The starting design was a 122-residue nanobody against the addiction module toxin RelE from Bacteroidota, and it had no well-defined position on that target. Structures were computed rather than measured, as was every verdict on whether a mutation strengthened, weakened or maintained binding.

Target: MKKLFDISFEDDALEFIEKLEPKAAEKVFKILERAQHEQDPKFFSKLTKSIWEFRIKFFGQEYRLLAFWHTEVKSLVICTHGFEKKTQKTPPNEIKKAEERRKNILKEN

Starting nanobody: QVQLVESGGGLVQPGGSLRLSCAASGFTIGSAFMTWVRQAPGKGPEWIADINTHGDTYRDDSTKGRFTISRDNAKNTLYLQMTSLKPEDTALYYCTAEIFTEASFRPGPEYRGPGTQVTVSS

Backbone model:
């Protein structure tokens, strides 16, 4: 099966997934794998100008993993961190966190 | 063909309100990443707010919550509700669209409208 992109996980993203119950973590990885093979905004879509989100639903719970495209390494998505979405929209602080990490990783000022 | 046409601008007193519209044709607005941008004379473009294909909205902190982006998929129209307008909000306001395609996992073509002028003056 052809992958559309690779995913690199920052430590906070892995820590989030590791703290989930095993079945929820399993669902997260299954959805990430589907997003790598299927161009479907239900699983992976643009959230802001620079930040993208993986969208996972698991028995009424909604998880988000924030990410961005690497500018120099082609077809590479960097996943910064994750959280459980408990409100109607992604909290602004989560977006700010992802943006700061994006700038640091891409060495942008 | 893709077309965006803004309307609803004009002259308004400080403290007033306006609702801008961006009528889209040639694509379904719900399938696109849509933004509002403004540009004042002698300044670079300033991003104001966006709405994604899931209806999630985000806005720039500099407007202090005075501006709200929304859309009506049945009318294929994007809106910007502006309140508590100030002279520094005077600018050309335009909408942009990035239409989701197979290439949308990377920056793709961005369409923009001609804009609508907002002037806040006593």
């Amino acid at each position: 099966m052809k992958k559309l992109f690779d995913i690199s996980f920052e430590d906070d993203a892995l820590e989030f997934i590791e703290k989930l119950e095993p079945k929820a973590a399993e669902k997260v990885f299954k959805i990430l794998e589907r997003a790598q093979h299927e161009q479907d905004p239900k699983f992976f879509s643009k959230l802001t100008k620079s930040i993208w989100e993986f969208r996972i639903k698991f028995f009424g719970q909604e998880y988000r993993l924030l990410a961005f495209w690497h500018t120099e390494v082609k077809s590479l998505v960097i996943c910064t961190h994750g959280f459980e979405k408990k409100t109607q929209k992604t909290p602004p602080n989560e977006i700010k966190k992802a943006e700061e990490r994006r700038k640091n990783i891409l060495k942008e000022n | 063909q893709v077309q965006l046409v803004e309307s609803g601008g004009g002259l308004v007193q400080p403290g007033g309100s306006l609702r801008l519209s961006c009528a889209a044709s040639g694509f379904t607005i719900g399938s696109a990443f849509m933004t509002w941008v403004r540009q004042a004379p002698g300044k670079g473009p300033e991003w104001i707010a966006d709405i994604n294909t899931h209806g999630d909205t985000y806005r720039d902190d500099s407007t202090k919550g005075r501006f709200t982006i929304s859309r009506d998929n049945a009318k294929n129209t994007l809106y910007l509700q502006m309140t508590s307008l100030k002279p520094e909000d005077t600018a050309l306001y335009y909408c942009t669209a990035e239409i989701f395609t197979e290439a949308s996992f990377r920056p793709g073509p961005e369409y923009r409208g001609p804009g609508t002028q907002v002037t806040v003056s006593s």

Residues are numbered sequentially along each chain, not by an antibody scheme. Each trial mutated the template, meaning the best nanobody so far, and was compared with it.

## Trial 1: Glu102Pro

Glu102Pro replaced a CDR3 glutamate that had no assignable contacts. The result was a predicted loss, and the starting design remained the template. The variant could not be placed reliably either, so contacts offered no explanation.

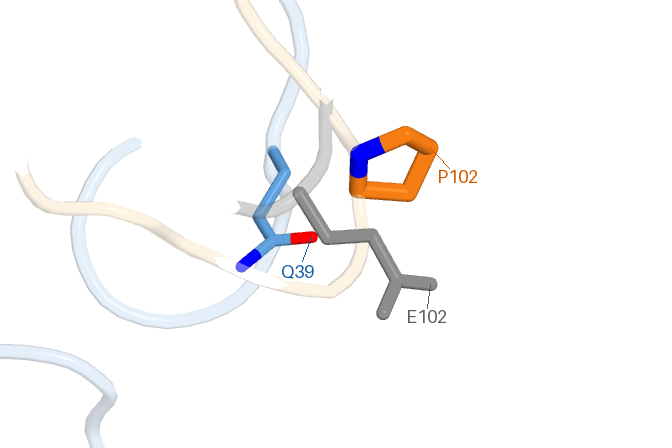
Glu102Pro is shown near target Gln39, with the old side chain gray, the new one orange and the target blue. In every panel, a dashed line is a polar contact in that particular model; some don't hold up in repeat predictions, and the text doesn't count them.

## Trial 2: Positions 29, 56 and 58

Ile29Val in CDR1 came with Asp56Glu and Tyr58Phe in CDR2, all at positions without known partners. Together they gave a predicted gain and became the template. The nanobody now had a defined position: Glu56 hydrogen-bonded to target Thr90, including its backbone, and Phe58 lay against target Leu47, Thr48 and Ile95. Val29 made no consistent contact. Glutamate's longer reach and a less polar ring on a largely hydrophobic patch plausibly helped, though neither was tested alone.

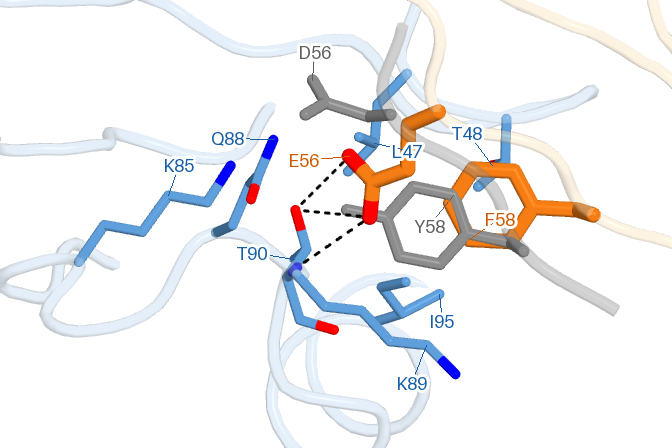
Tyr58Phe and Asp56Glu are shown with target Leu47, Thr48, Thr90 and Ile95.

## Trial 3: Positions 100, 104 and 105

Phe100Asn, Ser104Val and Phe105Trp altered CDR3. Phe100 had rested on target Pro41 and Trp52, Ser104 had grazed Gln39 and Trp52, and Phe105 had covered Leu4, Phe5, Gln39, Phe44 and Trp69. Predicted binding was about the same, and the template stayed. Asn100 had no lasting contact and Val104 brushed target Trp69, while Trp105 met Phe5 and Trp69 and hydrogen-bonded to Ser75. The new interactions may have offset those given up.

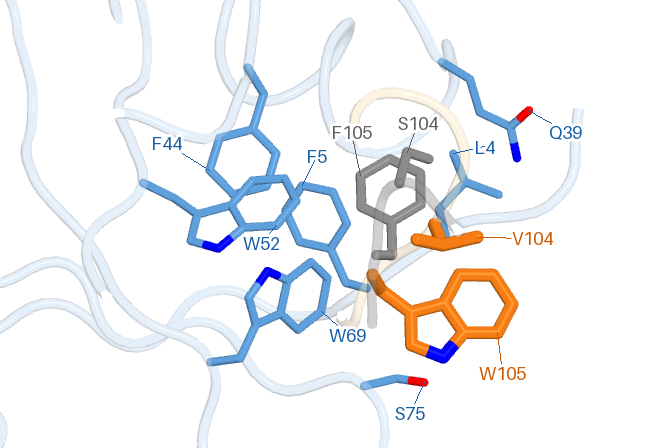
Phe105Trp and Ser104Val are shown with target Phe5, Trp52, Trp69 and Ser75.

## Trial 4: Positions 102, 103 and 110

Glu102Pro returned alongside Ala103Glu and Glu110Lys, at CDR3 positions with no stable target contact. A predicted gain carried all three forward. Pro102 and Glu103 lightly touched target Gln39, Glu103 also reached Leu4, and Lys110 sat near the like-charged Lys46. Binder Ser104 gained a backbone hydrogen bond to Gln39 and Pro107 met target Trp52, while Phe105 left Leu4. A reshaped loop may have outweighed the charge repulsion. Since Glu102Pro alone had been unfavorable earlier, either its context mattered or its companions compensated.

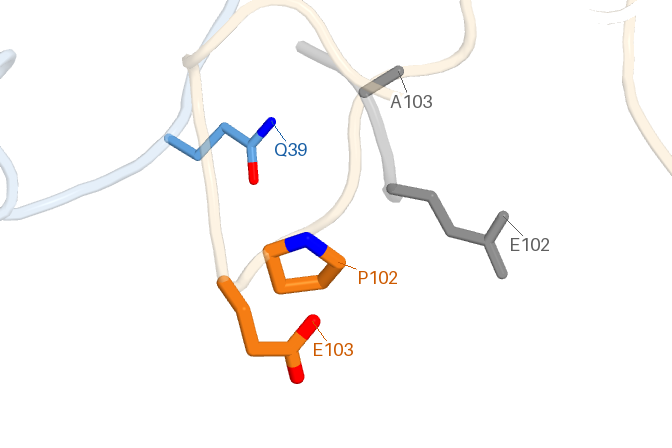
Ala103Glu and Glu102Pro are shown near target Gln39, with the old binder overlaid on the new pose.

## Trial 5: Thr53Val

Thr53Val swapped a hydroxyl for a methyl group where CDR2 skimmed target Pro41 and Ser45. It entered the template with a predicted gain. Valine kept the same light contacts, while the recent interactions of binder Ser104 and Pro107 disappeared, so the contacts did not explain the improvement.

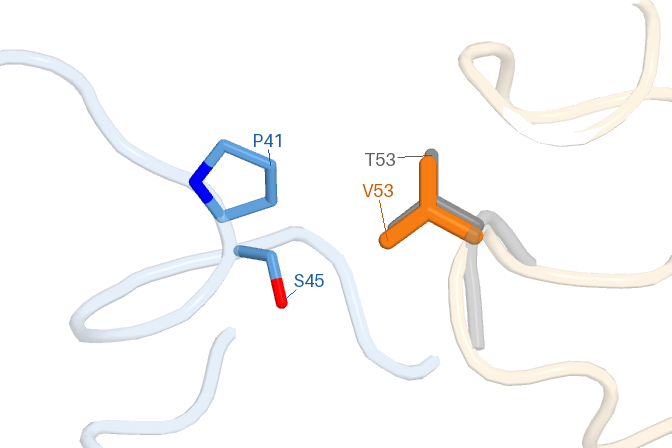
Thr53Val is shown beside target Pro41 and Ser45.

## Trial 6: Gly30Ser

Gly30Ser added a small side chain at a CDR1 position with no regular partner. The prediction was essentially unchanged, and glycine was retained. Serine found no partner either, although binder His54 gained packing against target Pro41.

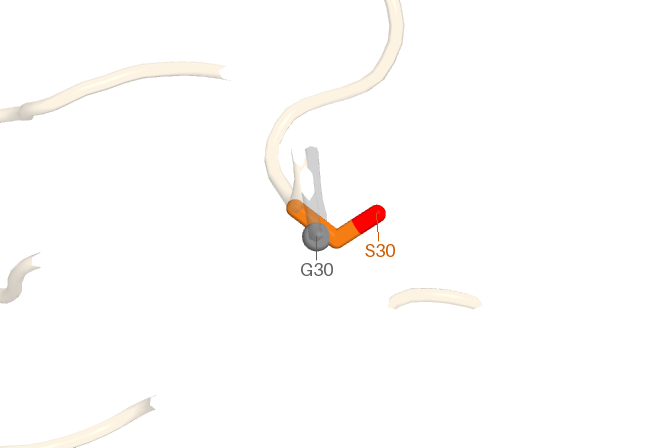
Gly30Ser is shown with no target residue close enough to draw.

## Trial 7: Positions 56, 102 and 105

Glu56Asp, Pro102Ile and Phe105Ile were combined. Glu56 had held target Thr90 and formed a salt bridge with Lys85, Pro102 had leaned on Gln39, and Phe105 had contacted Phe5, Gln39, Phe44, Trp52 and Trp69. A large predicted loss ruled the set out. Asp56 lacked glutamate's bonds and lay near the negative charge of target Glu53. Ile102 made a backbone hydrogen bond to Gln39, and Ile105 packed only against Leu4. The shorter acid and the reduced packing could both have contributed.

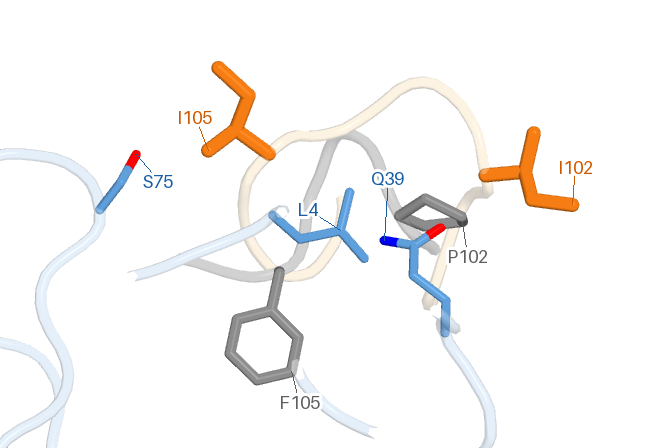
Phe105Ile and Pro102Ile are shown with target Leu4, Gln39 and Ser75, with the old binder overlaid on the new pose.

## Trial 8: Positions 33, 58 and 106

Phe33Ile, Phe58Trp and Arg106Leu spanned all three CDRs. Phe33 had lain along target Lys46, Thr48 and Lys49, Phe58 against Leu47, Thr48 and Ile95, and Arg106 on Trp69. The variant was dropped after a large predicted loss. It had no dependable placement, perhaps because tryptophan crowded its patch or the smaller residues covered too little surface.

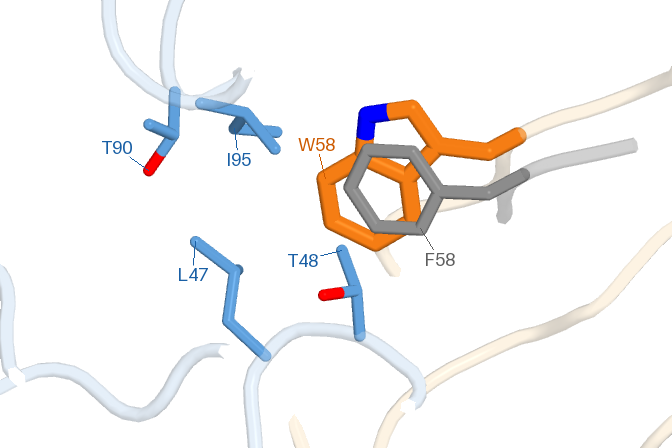
Phe58Trp is shown with target Leu47, Thr48, Thr90 and Ile95.

## Trial 9: Positions 50, 52 and 58

Asp50Ile, Asn52Gly and Phe58Met reworked CDR2. Asp50 had grazed target Lys49, Asn52 had hydrogen-bonded to the Leu47 backbone, and Phe58 had occupied the patch around Ile95. The predicted loss was large, leaving the template as it was. No clear binding position remained. Glycine has no side chain to bond with and methionine lacks a flat ring, either of which might have loosened CDR2.

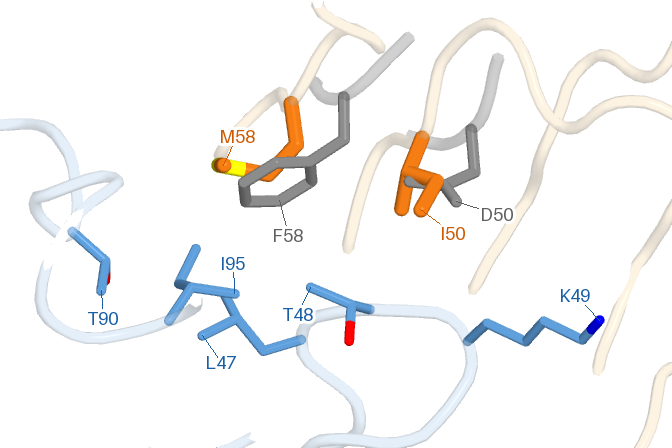
Phe58Met and Asp50Ile are shown with target Leu47, Thr48, Lys49 and Ile95.

## Trial 10: Positions 54, 102 and 106

His54Leu was tried with Pro102Met and Arg106Ser. His54 had hydrogen-bonded to target Ser45, Arg55 and the Pro41 backbone, while Pro102 and Arg106 had rested on Gln39 and Trp69 respectively. This combination brought a large predicted loss and was discarded. The complex became uncertain. Leucine's inability to replace histidine's hydrogen bonds was one plausible cause among the three changes.

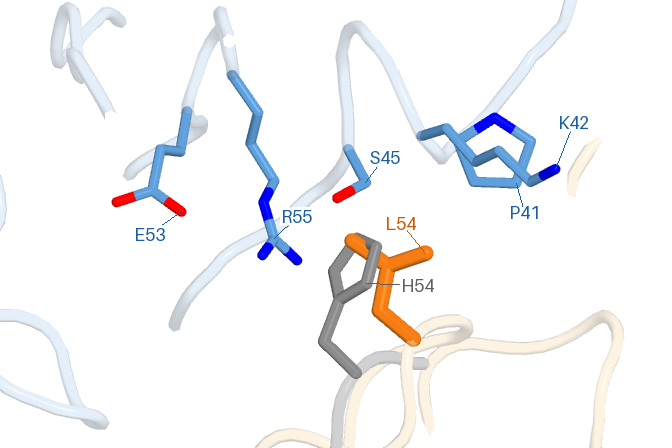
His54Leu is shown with target Pro41, Ser45 and Arg55.

## Trial 11: Positions 33, 50 and 102

Phe33Gln, Asp50Tyr and Pro102Gln replaced, respectively, the ring over target Lys46, Thr48 and Lys49, a light contact with Lys49, and packing against Gln39. The template was kept, as the predicted loss was large. New contacts could not be assigned. Removing one ring and adding another nearby may have spoiled the fit.

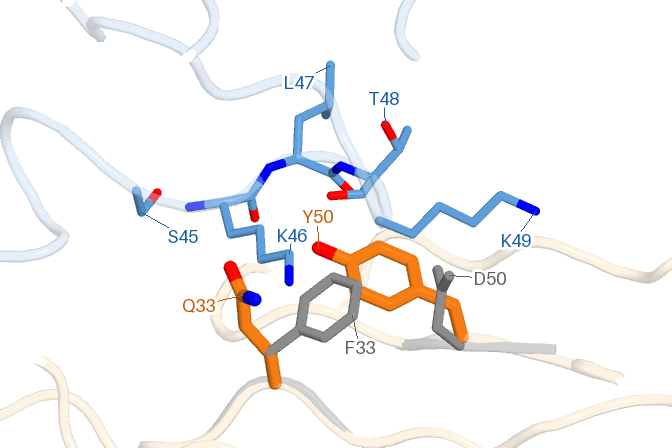
Phe33Gln and Asp50Tyr are shown along target Ser45 to Lys49, with the variant overlaid on the template's pose.

## Trial 12: Pro109Leu

Pro109Leu changed a CDR3 residue that had no persistent contact with RelE. It produced a predicted gain and was adopted. Leucine did not engage the target either, so contacts gave no reason, although releasing proline's backbone constraint might have helped the loop settle.

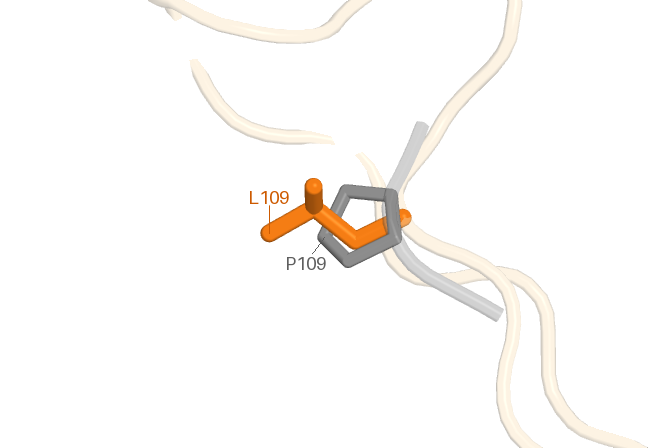
Pro109Leu is shown without target residues, none being near enough to draw.

## Trial 13: Positions 33, 105 and 106

Phe33Ser, Phe105Met and Arg106Leu came together. Phe33 had covered target Lys46, Thr48 and Lys49, and Phe105 had met Phe5, Gln39 and Trp69. Arg106 had lain on Trp69 and hydrogen-bonded to the His70 backbone. A large predicted loss followed, and none was kept. Ser33 retained only Lys46, and Met105 and Leu106 only Trp69. The unmutated Glu56 also lost target Thr90 and approached Glu53, suggesting that thinner packing had let the interface shift.

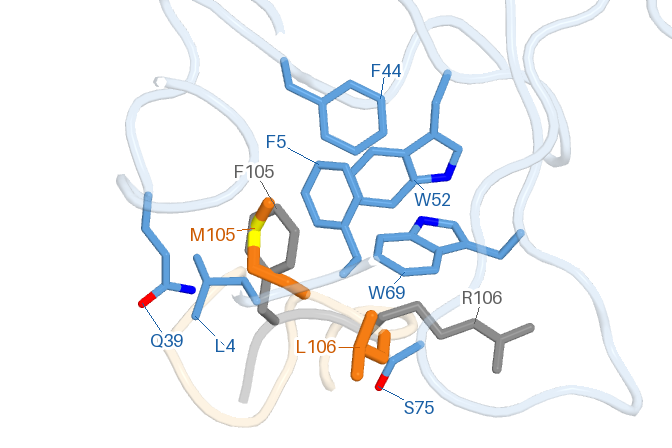
Phe105Met and Arg106Leu are shown with target Phe5, Gln39, Trp52 and Trp69.

## Trial 14: Positions 56, 58 and 106

Glu56Pro, Phe58Val and Arg106Lys altered the residues that had held target Thr90, the patch around Ile95, and Trp69 with His70. They were set aside with a large predicted loss. The nanobody no longer docked convincingly. Proline cannot supply glutamate's hydrogen bonds, valine is much shorter than phenylalanine, and lysine lacks arginine's flat tip, so any could have mattered.

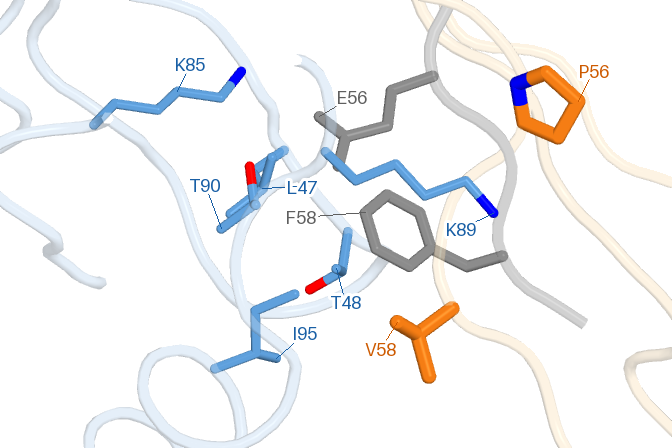
Glu56Pro and Phe58Val are shown with target Leu47, Thr48, Thr90 and Ile95, with the variant overlaid on the template's pose.

## Trial 15: Phe105Leu

Phe105Leu removed the ring that had contacted target Phe5, Gln39 and Trp69. The outcome was a predicted gain and a new template. Leu105 nestled against target Leu4, Phe5, Trp52 and Trp69, and binder Pro102 regained its packing on Gln39. Leucine's compact, forked end probably fitted this hydrophobic cluster better than a broad ring. Isoleucine and methionine had appeared only alongside other mutations, so their own effects remained unknown.

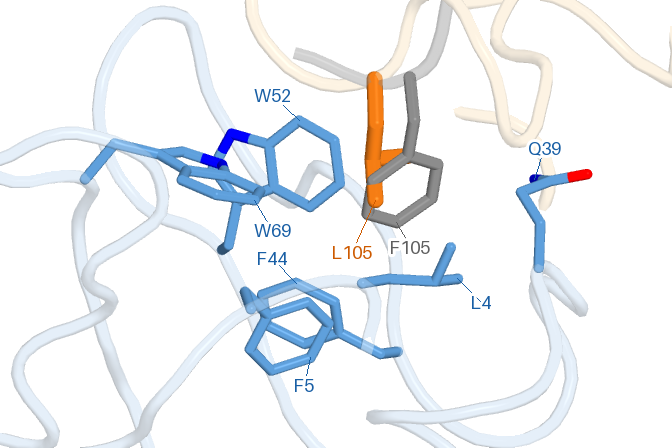
Phe105Leu is shown among target Leu4, Phe5, Trp52 and Trp69.

## Trial 16: Pro102Val

Pro102Val replaced the proline resting on target Gln39. Predicted binding held roughly level, so proline stayed. Valine leaned on target Leu4 instead, apparently trading one small contact for another.

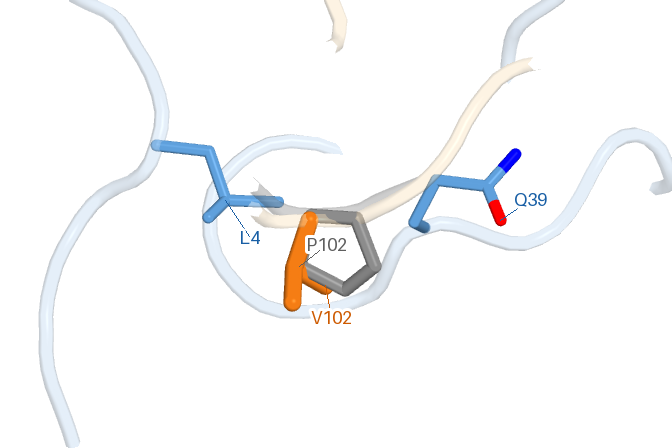
Pro102Val is shown with target Leu4 and Gln39.

## Trial 17: Phe100Pro

Phe100Pro took away a ring that had lain against target Lys46 and Trp52. It gave a predicted loss and was not adopted. Pro100 made no sustained contact, and binder Trp47 lost target Lys49, although Glu98 gained packing on Lys46 and Thr101 a backbone hydrogen bond to Gln39. Lost aromatic packing may have mattered, but asparagine had been tolerated here in trial 3's combination, so proline's rigidity was also a possible cause.

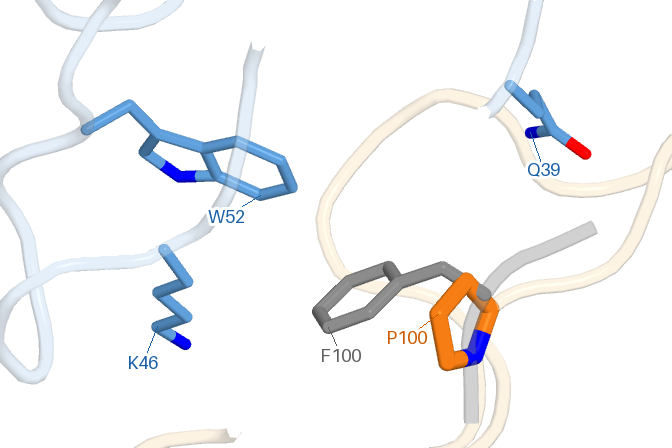
Phe100Pro is shown with target Gln39, Lys46 and Trp52.

## Trial 18: Thr101Asn

Thr101Asn changed a CDR3 residue that only brushed target Gln39. The predicted loss was large, and threonine was retained. Asparagine touched Gln39 just as lightly, but binder Trp47, Glu56 and Phe100 lost packing on target Lys49, Thr90 and Lys46 respectively. Binder Glu98, Phe100 and Pro107 gained it on Lys46, Gln39 and Trp52. Threonine's branched side chain may have supported a loop shape on which distant contacts depended.

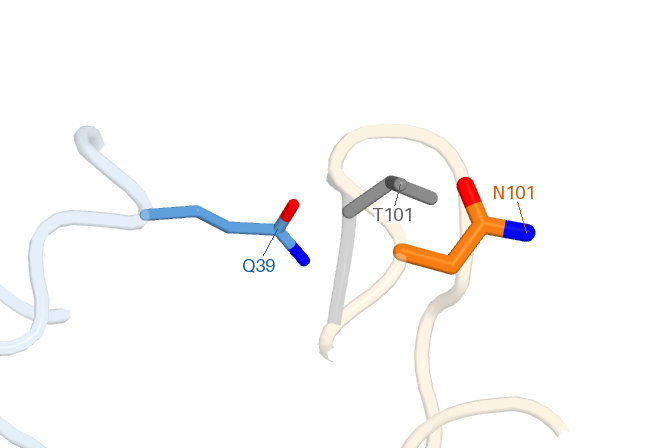
Thr101Asn is shown beside target Gln39.

## The resulting design

The best design came from trial 15 and represented a large predicted gain over the start, with a confidently modelled interface. It carried Ile29Val, Thr53Val, Asp56Glu, Tyr58Phe, Glu102Pro, Ala103Glu, Phe105Leu, Pro109Leu and Glu110Lys.

Final nanobody: QVQLVESGGGLVQPGGSLRLSCAASGFTVGSAFMTWVRQAPGKGPEWIADINVHGETFRDDSTKGRFTISRDNAKNTLYLQMTSLKPEDTALYYCTAEIFTPESLRPGLKYRGPGTQVTVSS

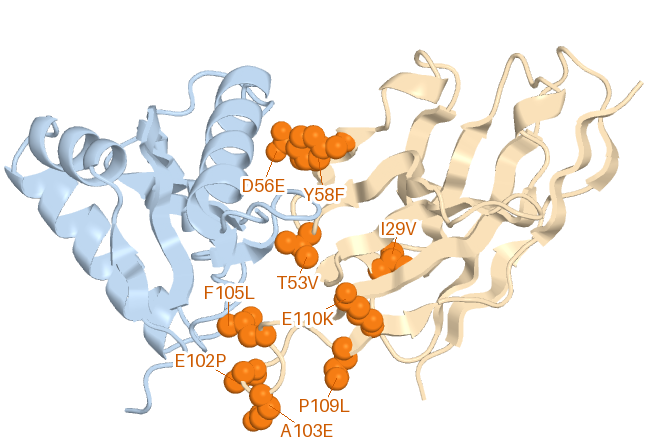
The whole final complex is shown with the target pale blue, the binder pale orange and side chains differing from the start as orange spheres.

## What RelE wants from a binder

The predictions favored aromatic cover over target Lys46 to Lys49, supplied by binder Phe33, framework Trp47, Phe58 and Phe100, with the last two also reaching Ile95 and Trp52. Around these they favored well-placed polar groups: binder Asn52 for the target's Leu47 backbone, His54 for Pro41, Ser45 and Arg55, a glutamate at 56 for Thr90, and Glu98 for a salt bridge with Lys46. The target's cluster of Leu4, Phe5, Trp52 and Trp69 was best served by leucine at 105, beside an Arg106 that lay on Trp69 and Thr71 and bonded to the His70 backbone. Binder Val53 and Leu109 each brought a predicted gain despite little or no contact.

The predictions disfavored proline at 100 and asparagine at 101, each tested alone. They also argued against combinations that shortened Glu56 or replaced Phe33, Asn52, His54, Phe58 or Arg106, although the individual cost of those mutations was never isolated.